The target is a copper amine oxidase N-terminal domain-containing protein from Paenibacillaceae, with the sequence: MYGELNIDDMPLVSAPLLNIVNGRSEVPMRYLFELFGARVEWNKTTQTITAVKNGLSLKMTINSNIAYINGKTVHLDSPPHIIRYNTYVPLRFISESFGYEVEYNSADRSVDIWTGIMDNPSTQ

The starting design is a 67-residue minibinder: QNWLPKWERELALLGAENLLKESGLSNFSPETERAFQNLERLADSEKVTYKEIERAFDRFMEELEKQ

Predicted structure:
Amino acid sequence: MYGELNIDDMPLVSAPLLNIVNGRSEVPMRYLFELFGARVEWNKTTQTITAVKNGLSLKMTINSNIAYINGKTVHLDSPPHIIRYNTYVPLRFISESFGYEVEYNSADRSVDIWTGIMDNPSTQ
Amino acid sequence: QNWLPKWERELALLGAENLLKESGLSNFSPETERAFQNLERLADSEKVTYKEIERAFDRFMEELEKQ
Repeated sequence: MYGELNIDDMPLVSAPLLNIVNGRSEVPMRYLFELFGARVEWNKTTQTITAVKNGLSLKMTINSNIAYINGKTVHLDSPPHIIRYNTYVPLRFISESFGYEVEYNSADRSVDIWTGIMDNPSTQ
Repeated sequence: QNWLPKWERELALLGAENLLKESGLSNFSPETERAFQNLERLADSEKVTYKEIERAFDRFMEELEKQ
């Protein structure tokens, strides 16, 4: 089941479809961290993803439901995982970790994320 | 148009490595090995598009399934 992603009330032409499983939205990691402007590092030995922006450090491990926000342990409902050549991450958890408000609209099968990025690109 | 960052290319390669492991095979055809080596080459290349990874991965899957 796929859904639509809207950022700051704007549908994105290049946005990937959301993967909706058991009422949870997953999105390819590349889209999400690129959109939020996070620097992403990958350690293939530990299979660990680190995303950093503005004093936020998010660390996740492939197929693990344990993650870290600024060194503090948090538990994921859905672990990051690889399907073919894409890595999927839980949309709500990641977006809220960056401080963004997330709303899911079941009638439309869409998710709205309020970032402020699209509203004021020149002042950011 | 945008080039894939290193982390994305390496994660795609990990996806292929996982499929090799999951296959349970101890020997792979030269075609499968060459397709996998092409993915390794793309993972080390800085000017790689998403479409190039997609095509190379699809070719790899095709050869692996023939085993």

The site spans the target's helical residues Met29 and Arg30, strand residues including Trp42, Gln47 and Ile82, and a loop bearing Arg84 and Tyr85. The binder's first helix lies against Met29, Arg30 and the strands, while its third helix mainly meets Arg84 and Tyr85. All structures here are predictions, and each verdict on binding is computed from them rather than measured. Every round makes one change to the parent, the best design so far.

## Round 1: Asp58Glu

Asp58Glu, in the binder's third helix, ranks lower than the parent. Asp58 forms a salt bridge with the target's Arg84, whereas glutamate loses it and only grazes Tyr85. The charge is the same, so the shorter reach of aspartate probably matters.

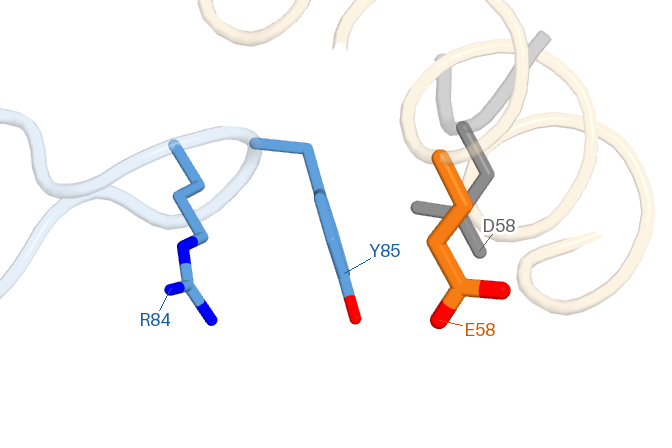
Asp58Glu beside the target's Arg84 and Tyr85, with the old side chain gray, the new one orange and target residues blue. Dashes in these pictures mark polar contacts in a single prediction; the text follows the consensus of the predictions, so the two can differ.

## Round 2: Glu8Gly

With Glu8Gly in the first helix, the design ranks far lower. Glu8 rests against the target's Arg30 and pairs with its charge, and the variant has no reliable binding pose. Glycine removes the acid and may also loosen the helix.

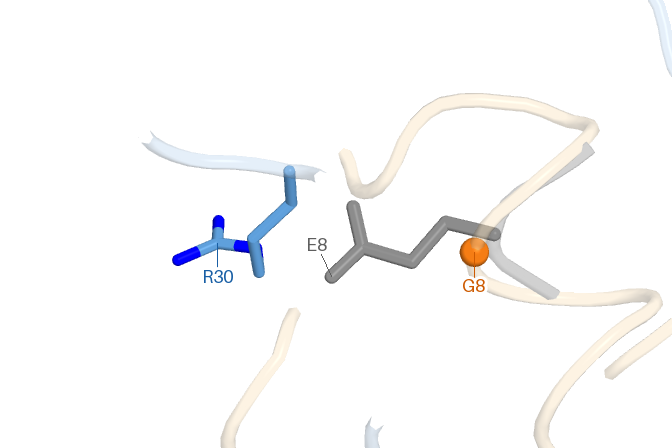
Glu8Gly near the target's Arg30, with the variant laid onto the parent's pose.

## Round 3: Phe57Trp

Phe57Trp ranks lower. In the parent, this third-helix phenylalanine lies against the target's Arg84 and Tyr85. With tryptophan the binder cannot be placed with confidence, perhaps because the larger ring system fits poorly against that loop.

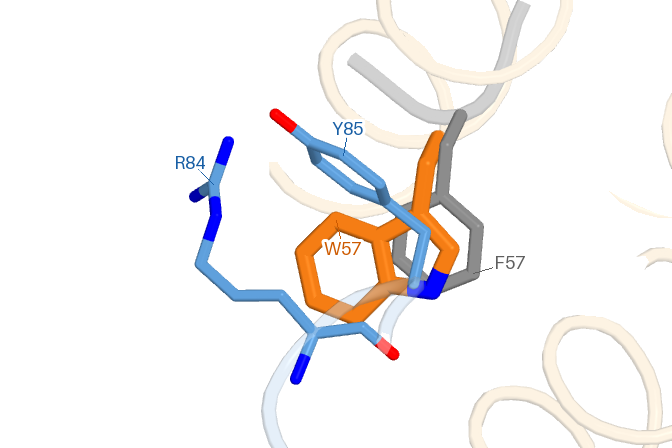
Phe57Trp beside the target's Arg84 and Tyr85.

## Round 4: Glu8Asp

Glu8Asp ranks higher and is carried forward. Aspartate keeps both the packing and the salt bridge with the target's Arg30, while the binder's Tyr50 loses a hydrogen bond to Asn86. The contacts do not explain the gain, though a shorter acid may hold the charge pair with less flexibility.

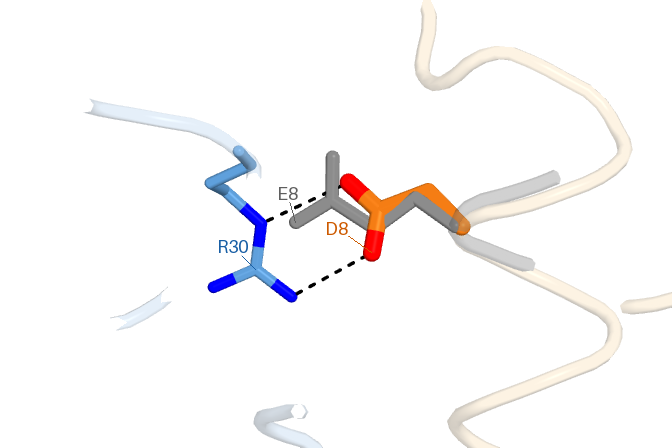
Glu8Asp beside the target's Arg30.

## Round 5: Glu54Phe

The design ranks far lower after Glu54Phe in the third helix. Glu54 both touches the target's Tyr85 and hydrogen-bonds to it. Phenylalanine offers bulk with no polar group to make that bond, and no dependable pose emerges.

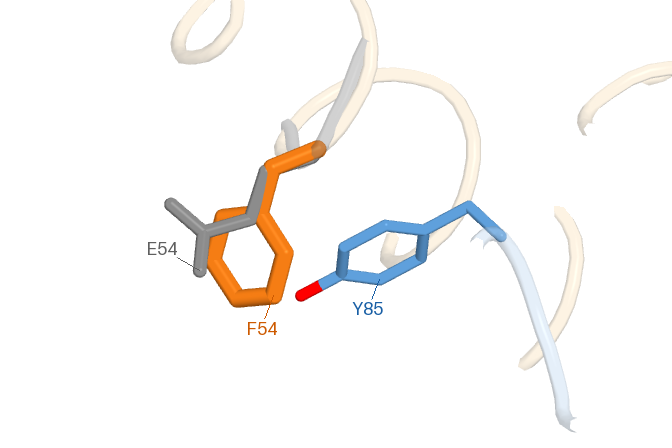
Glu54Phe near the target's Tyr85, with the variant superimposed on the parent's pose.

## Round 6: Leu14Tyr

Leu14Tyr, in the first helix, ranks higher and gives the new parent. Leucine contacts the target's Trp42 and Ile82. Tyrosine keeps both, extends to Lys44 and Gln47, and hydrogen-bonds to Gln47. A ring tipped with a hydroxyl appears to suit this spot, where nonpolar surface borders polar side chains.

Elsewhere, the binder's Glu17 gains a salt bridge with Lys44 and its Leu11 reaches Met29, while its Trp7 loses contact with Trp42.

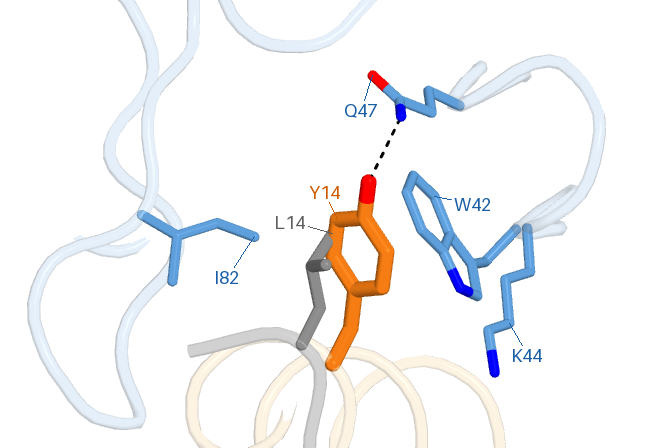
Leu14Tyr among the target's Trp42, Lys44, Gln47 and Ile82.

## Round 7: Glu54Leu

Glu54Leu ranks lower. Leucine still leans on the target's Tyr85 but cannot make glutamate's hydrogen bond. Together with the phenylalanine result, this suggests that nonpolar contact alone does not replace the acid at position 54.

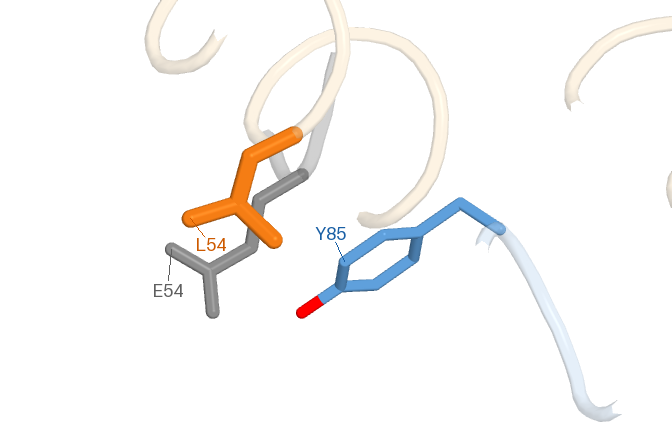
Glu54Leu beside the target's Tyr85.

## Round 8: Phe57Met

Introducing Phe57Met leaves the design ranked far lower. Methionine touches the target's Arg84 and Tyr85 just as phenylalanine does, and the binder's Met61 adds a contact with Arg84. Nothing in these contacts accounts for the drop.

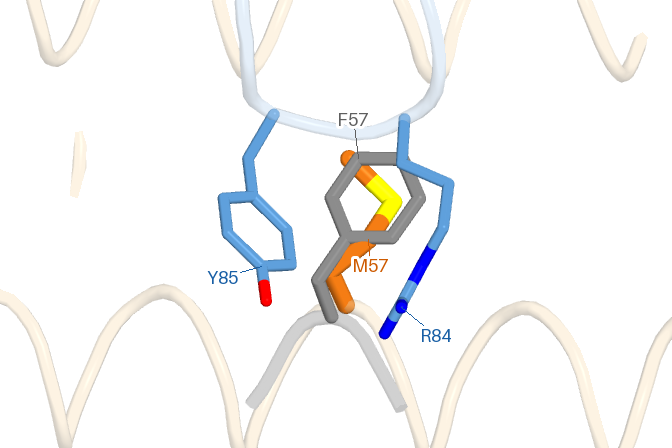
Phe57Met beside the target's Arg84 and Tyr85.

## Round 9: Asp8Gln

The Asp8Gln variant ranks far lower. Glutamine is polar but neutral, so it cannot keep aspartate's salt bridge with the target's Arg30, and the pose becomes uncertain. Since the similarly sized glutamate supports a pose here, the missing charge is the likely cause.

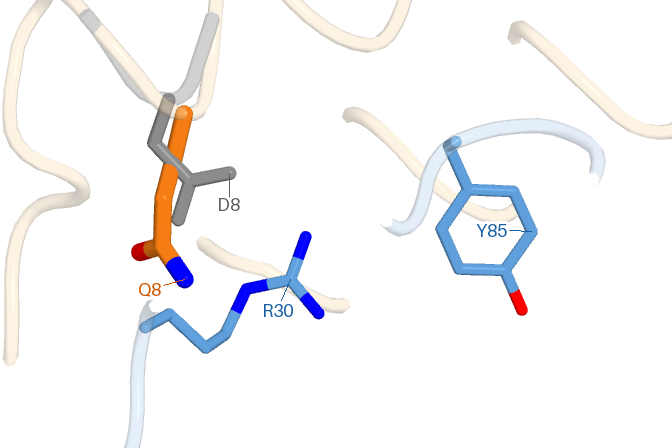
Asp8Gln near the target's Arg30 and Tyr85, with the variant laid onto the parent's pose.

## Round 10: Leu11Phe

Leu11Phe, in the first helix, ranks far lower. The parent's leucine sits against the target's Met29 and Trp42, but phenylalanine yields no trustworthy placement. Both are hydrophobic, so the larger, rigid ring may be the wrong shape for the space.

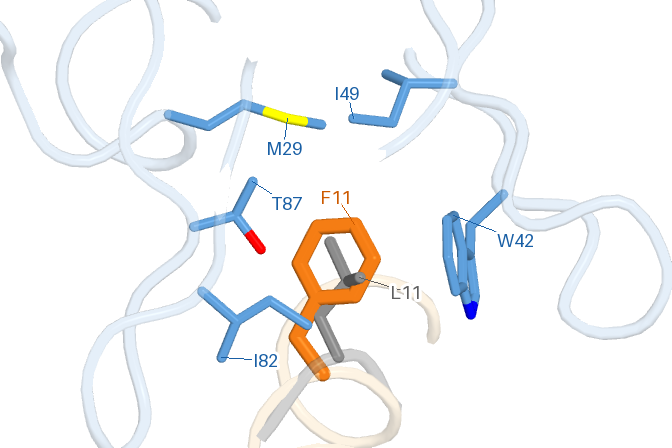
Leu11Phe among the target's Met29, Trp42, Ile49, Ile82 and Thr87.

## Round 11: Leu11Ala

After Leu11Ala, the design ranks far lower. Again no reliable pose is found. A single methyl group probably cannot fill the space that leucine occupies against the target's Met29 and Trp42, which points to a narrow size preference.

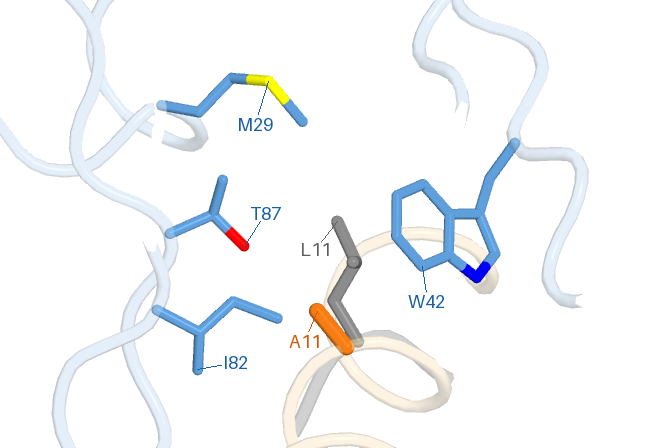
Leu11Ala among the target's Met29, Trp42, Ile82 and Thr87.

## Round 12: Tyr50Glu

Tyr50Glu, in the third helix, ranks higher and is kept. Tyrosine lies against the target's Arg30 and Tyr85. Glutamate forms a salt bridge with Arg30 and hydrogen-bonds to Tyr85 while still resting on it. Arg30 now pairs with an acid from each of the two binder helices, a plausible source of the gain.

The binder's Leu4 and Pro5 also come to touch Arg30, its Leu11 trades Met29 for Ile62, and its Glu54 gives up the hydrogen bond to Tyr85.

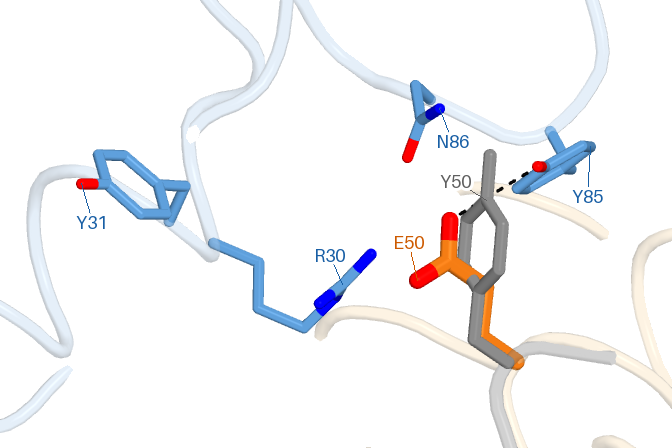
Tyr50Glu among the target's Arg30, Tyr31, Tyr85 and Asn86.

## Round 13: Phe57Ser

Phe57Ser ranks about level with the parent, which stays in place. Serine keeps contact with the target's Tyr85 but not Arg84, which the binder's Met61 now touches, and the binder's Tyr14 loses Ile82. The ring therefore seems dispensable in this parent. Tryptophan and methionine were tried in earlier parents, and the three results give no simple size rule.

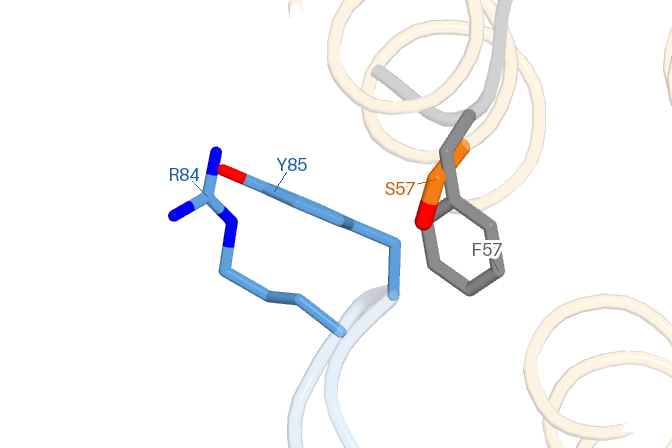
Phe57Ser beside the target's Arg84 and Tyr85.

## Round 14: Gly15Lys

With Gly15Lys in the first helix, the design ranks far lower. Gly15 only brushes the target's Ile82, yet lysine leaves the binder without a convincing pose. The helix may pass too close to the target for a long side chain, and a positive charge near Arg84 could add to the cost.

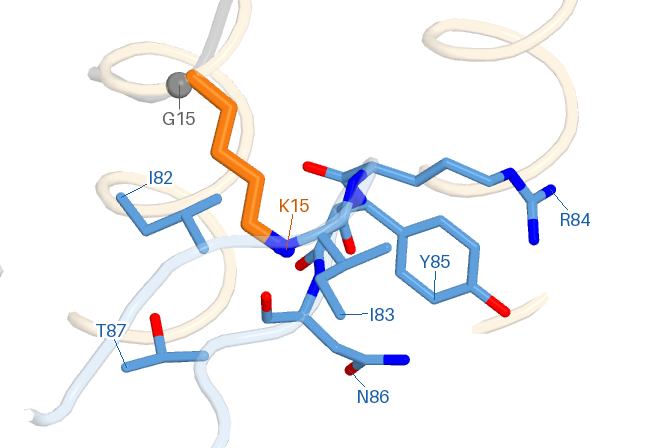
Gly15Lys near the target's Ile82, Arg84 and Tyr85, with the variant superimposed on the parent's pose.

## Round 15: Leu11Ala

Leu11Ala, now made in the parent carrying Glu50, ranks far lower. This time a pose is obtained, in which alanine touches the target's Trp42 but loses Ile62. The binder's Trp7 regains Trp42, but its Tyr14 loses contact with Lys44 and the hydrogen bond to Gln47, and its Glu17 loses the Lys44 salt bridge. Leucine thus appears to help seat the neighboring stretch of helix.

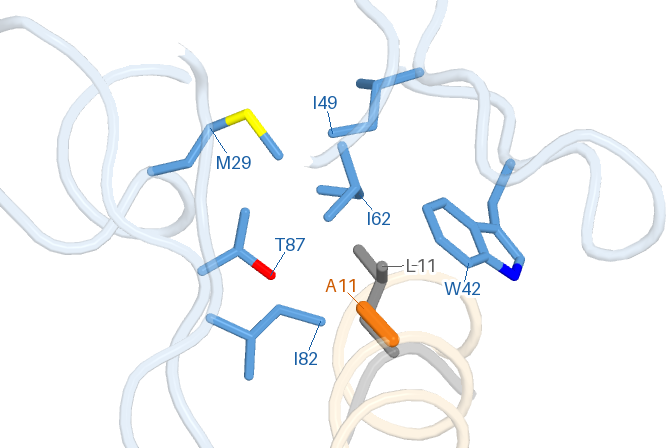
Leu11Ala among the target's Met29, Trp42, Ile49, Ile62, Ile82 and Thr87.

## Round 16: Asp8Gly

Asp8Gly ranks far lower. The packing and salt bridge with the target's Arg30 disappear, and glycine makes no lasting contact of its own. Three other interactions go too: the binder's Leu11 with Ile62, the Glu50 hydrogen bond to Tyr85, and a salt bridge that the parent's Glu54 makes with Arg84. Glu50 evidently cannot stand in for the acid at position 8.

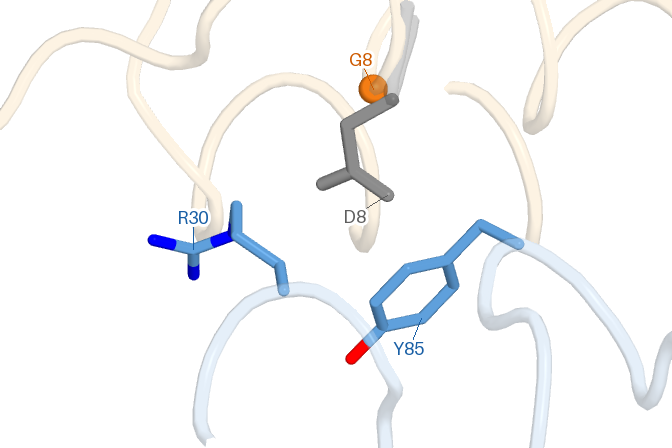
Asp8Gly near the target's Arg30 and Tyr85.

## Round 17: Tyr14Lys

The design carrying Tyr14Lys ranks far lower. Tyrosine spans the target's Trp42, Lys44, Gln47 and Ile82, whereas the lysine variant has no well-defined pose. Lysine probably covers the nonpolar surface less well than tyrosine or leucine, and it may be repelled by Lys44.

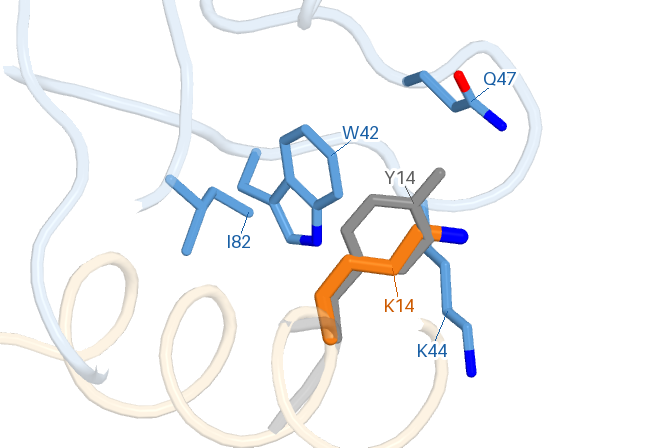
Tyr14Lys near the target's Trp42, Lys44, Gln47 and Ile82, with the variant laid onto the parent's pose.

## Round 18: Leu11Tyr

Leu11Tyr ranks far lower. Leucine nestles against the target's Trp42 and Ile62, and with tyrosine the placement is unreliable. As with phenylalanine, the ring is probably too bulky, and here it also brings a hydroxyl into a largely nonpolar patch.

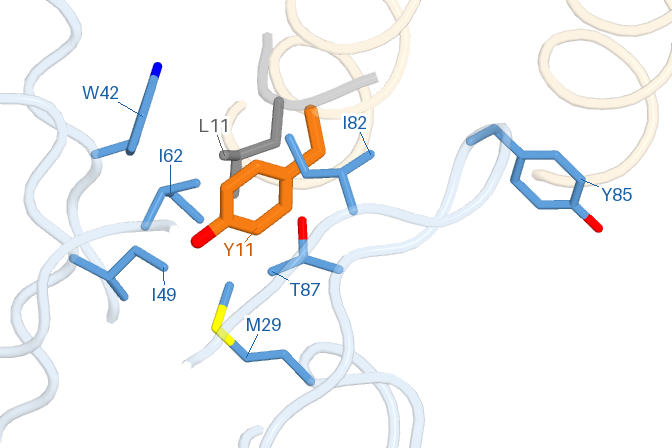
Leu11Tyr near the target's Met29, Trp42, Ile49, Ile62 and Ile82, with the variant superimposed on the parent's pose.

## What the target favors

The best design is the one from round 12, combining Glu8Asp, Leu14Tyr and Tyr50Glu. It ranks far higher than the start, and its interface is predicted with confidence.

Its sequence is: QNWLPKWDRELALYGAENLLKESGLSNFSPETERAFQNLERLADSEKVTEKEIERAFDRFMEELEKQ

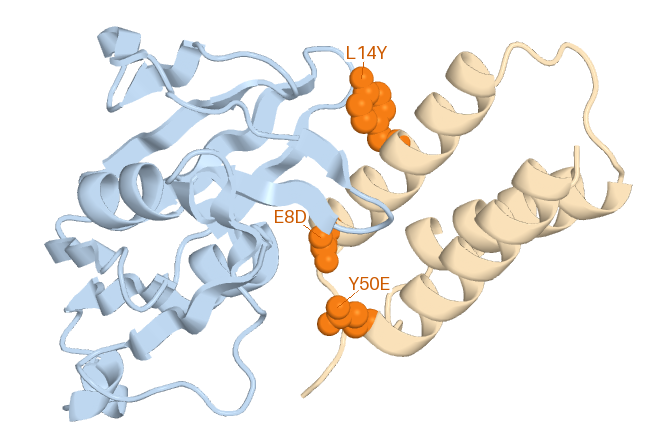
The final complex, with the target pale blue, the binder pale orange and the side chains that differ from the start as orange spheres.

The predictions favor acids facing the target's arginines. Arg30 is best served by aspartate at binder position 8 together with glutamate at 50, which also hydrogen-bonds to Tyr85. Arg84 pairs with the binder's Glu54 and Asp58.

Around the target's Trp42, the predictions favor leucine at binder position 11 and tyrosine at 14, whose hydrogen bond to Gln47 is accompanied by a salt bridge from the binder's Glu17 to Lys44. The binder's Trp7, Glu10, Ala12 and Ile53 also line the interface but are untested. Position 57 is less clear, accepting phenylalanine or serine but faring worse with tryptophan or methionine.

On this computed evidence, the changes to avoid are removing the charge at position 8, making 54 nonpolar, lengthening the acid at 58, putting alanine or an aromatic ring at 11, and placing lysine at 14 or 15.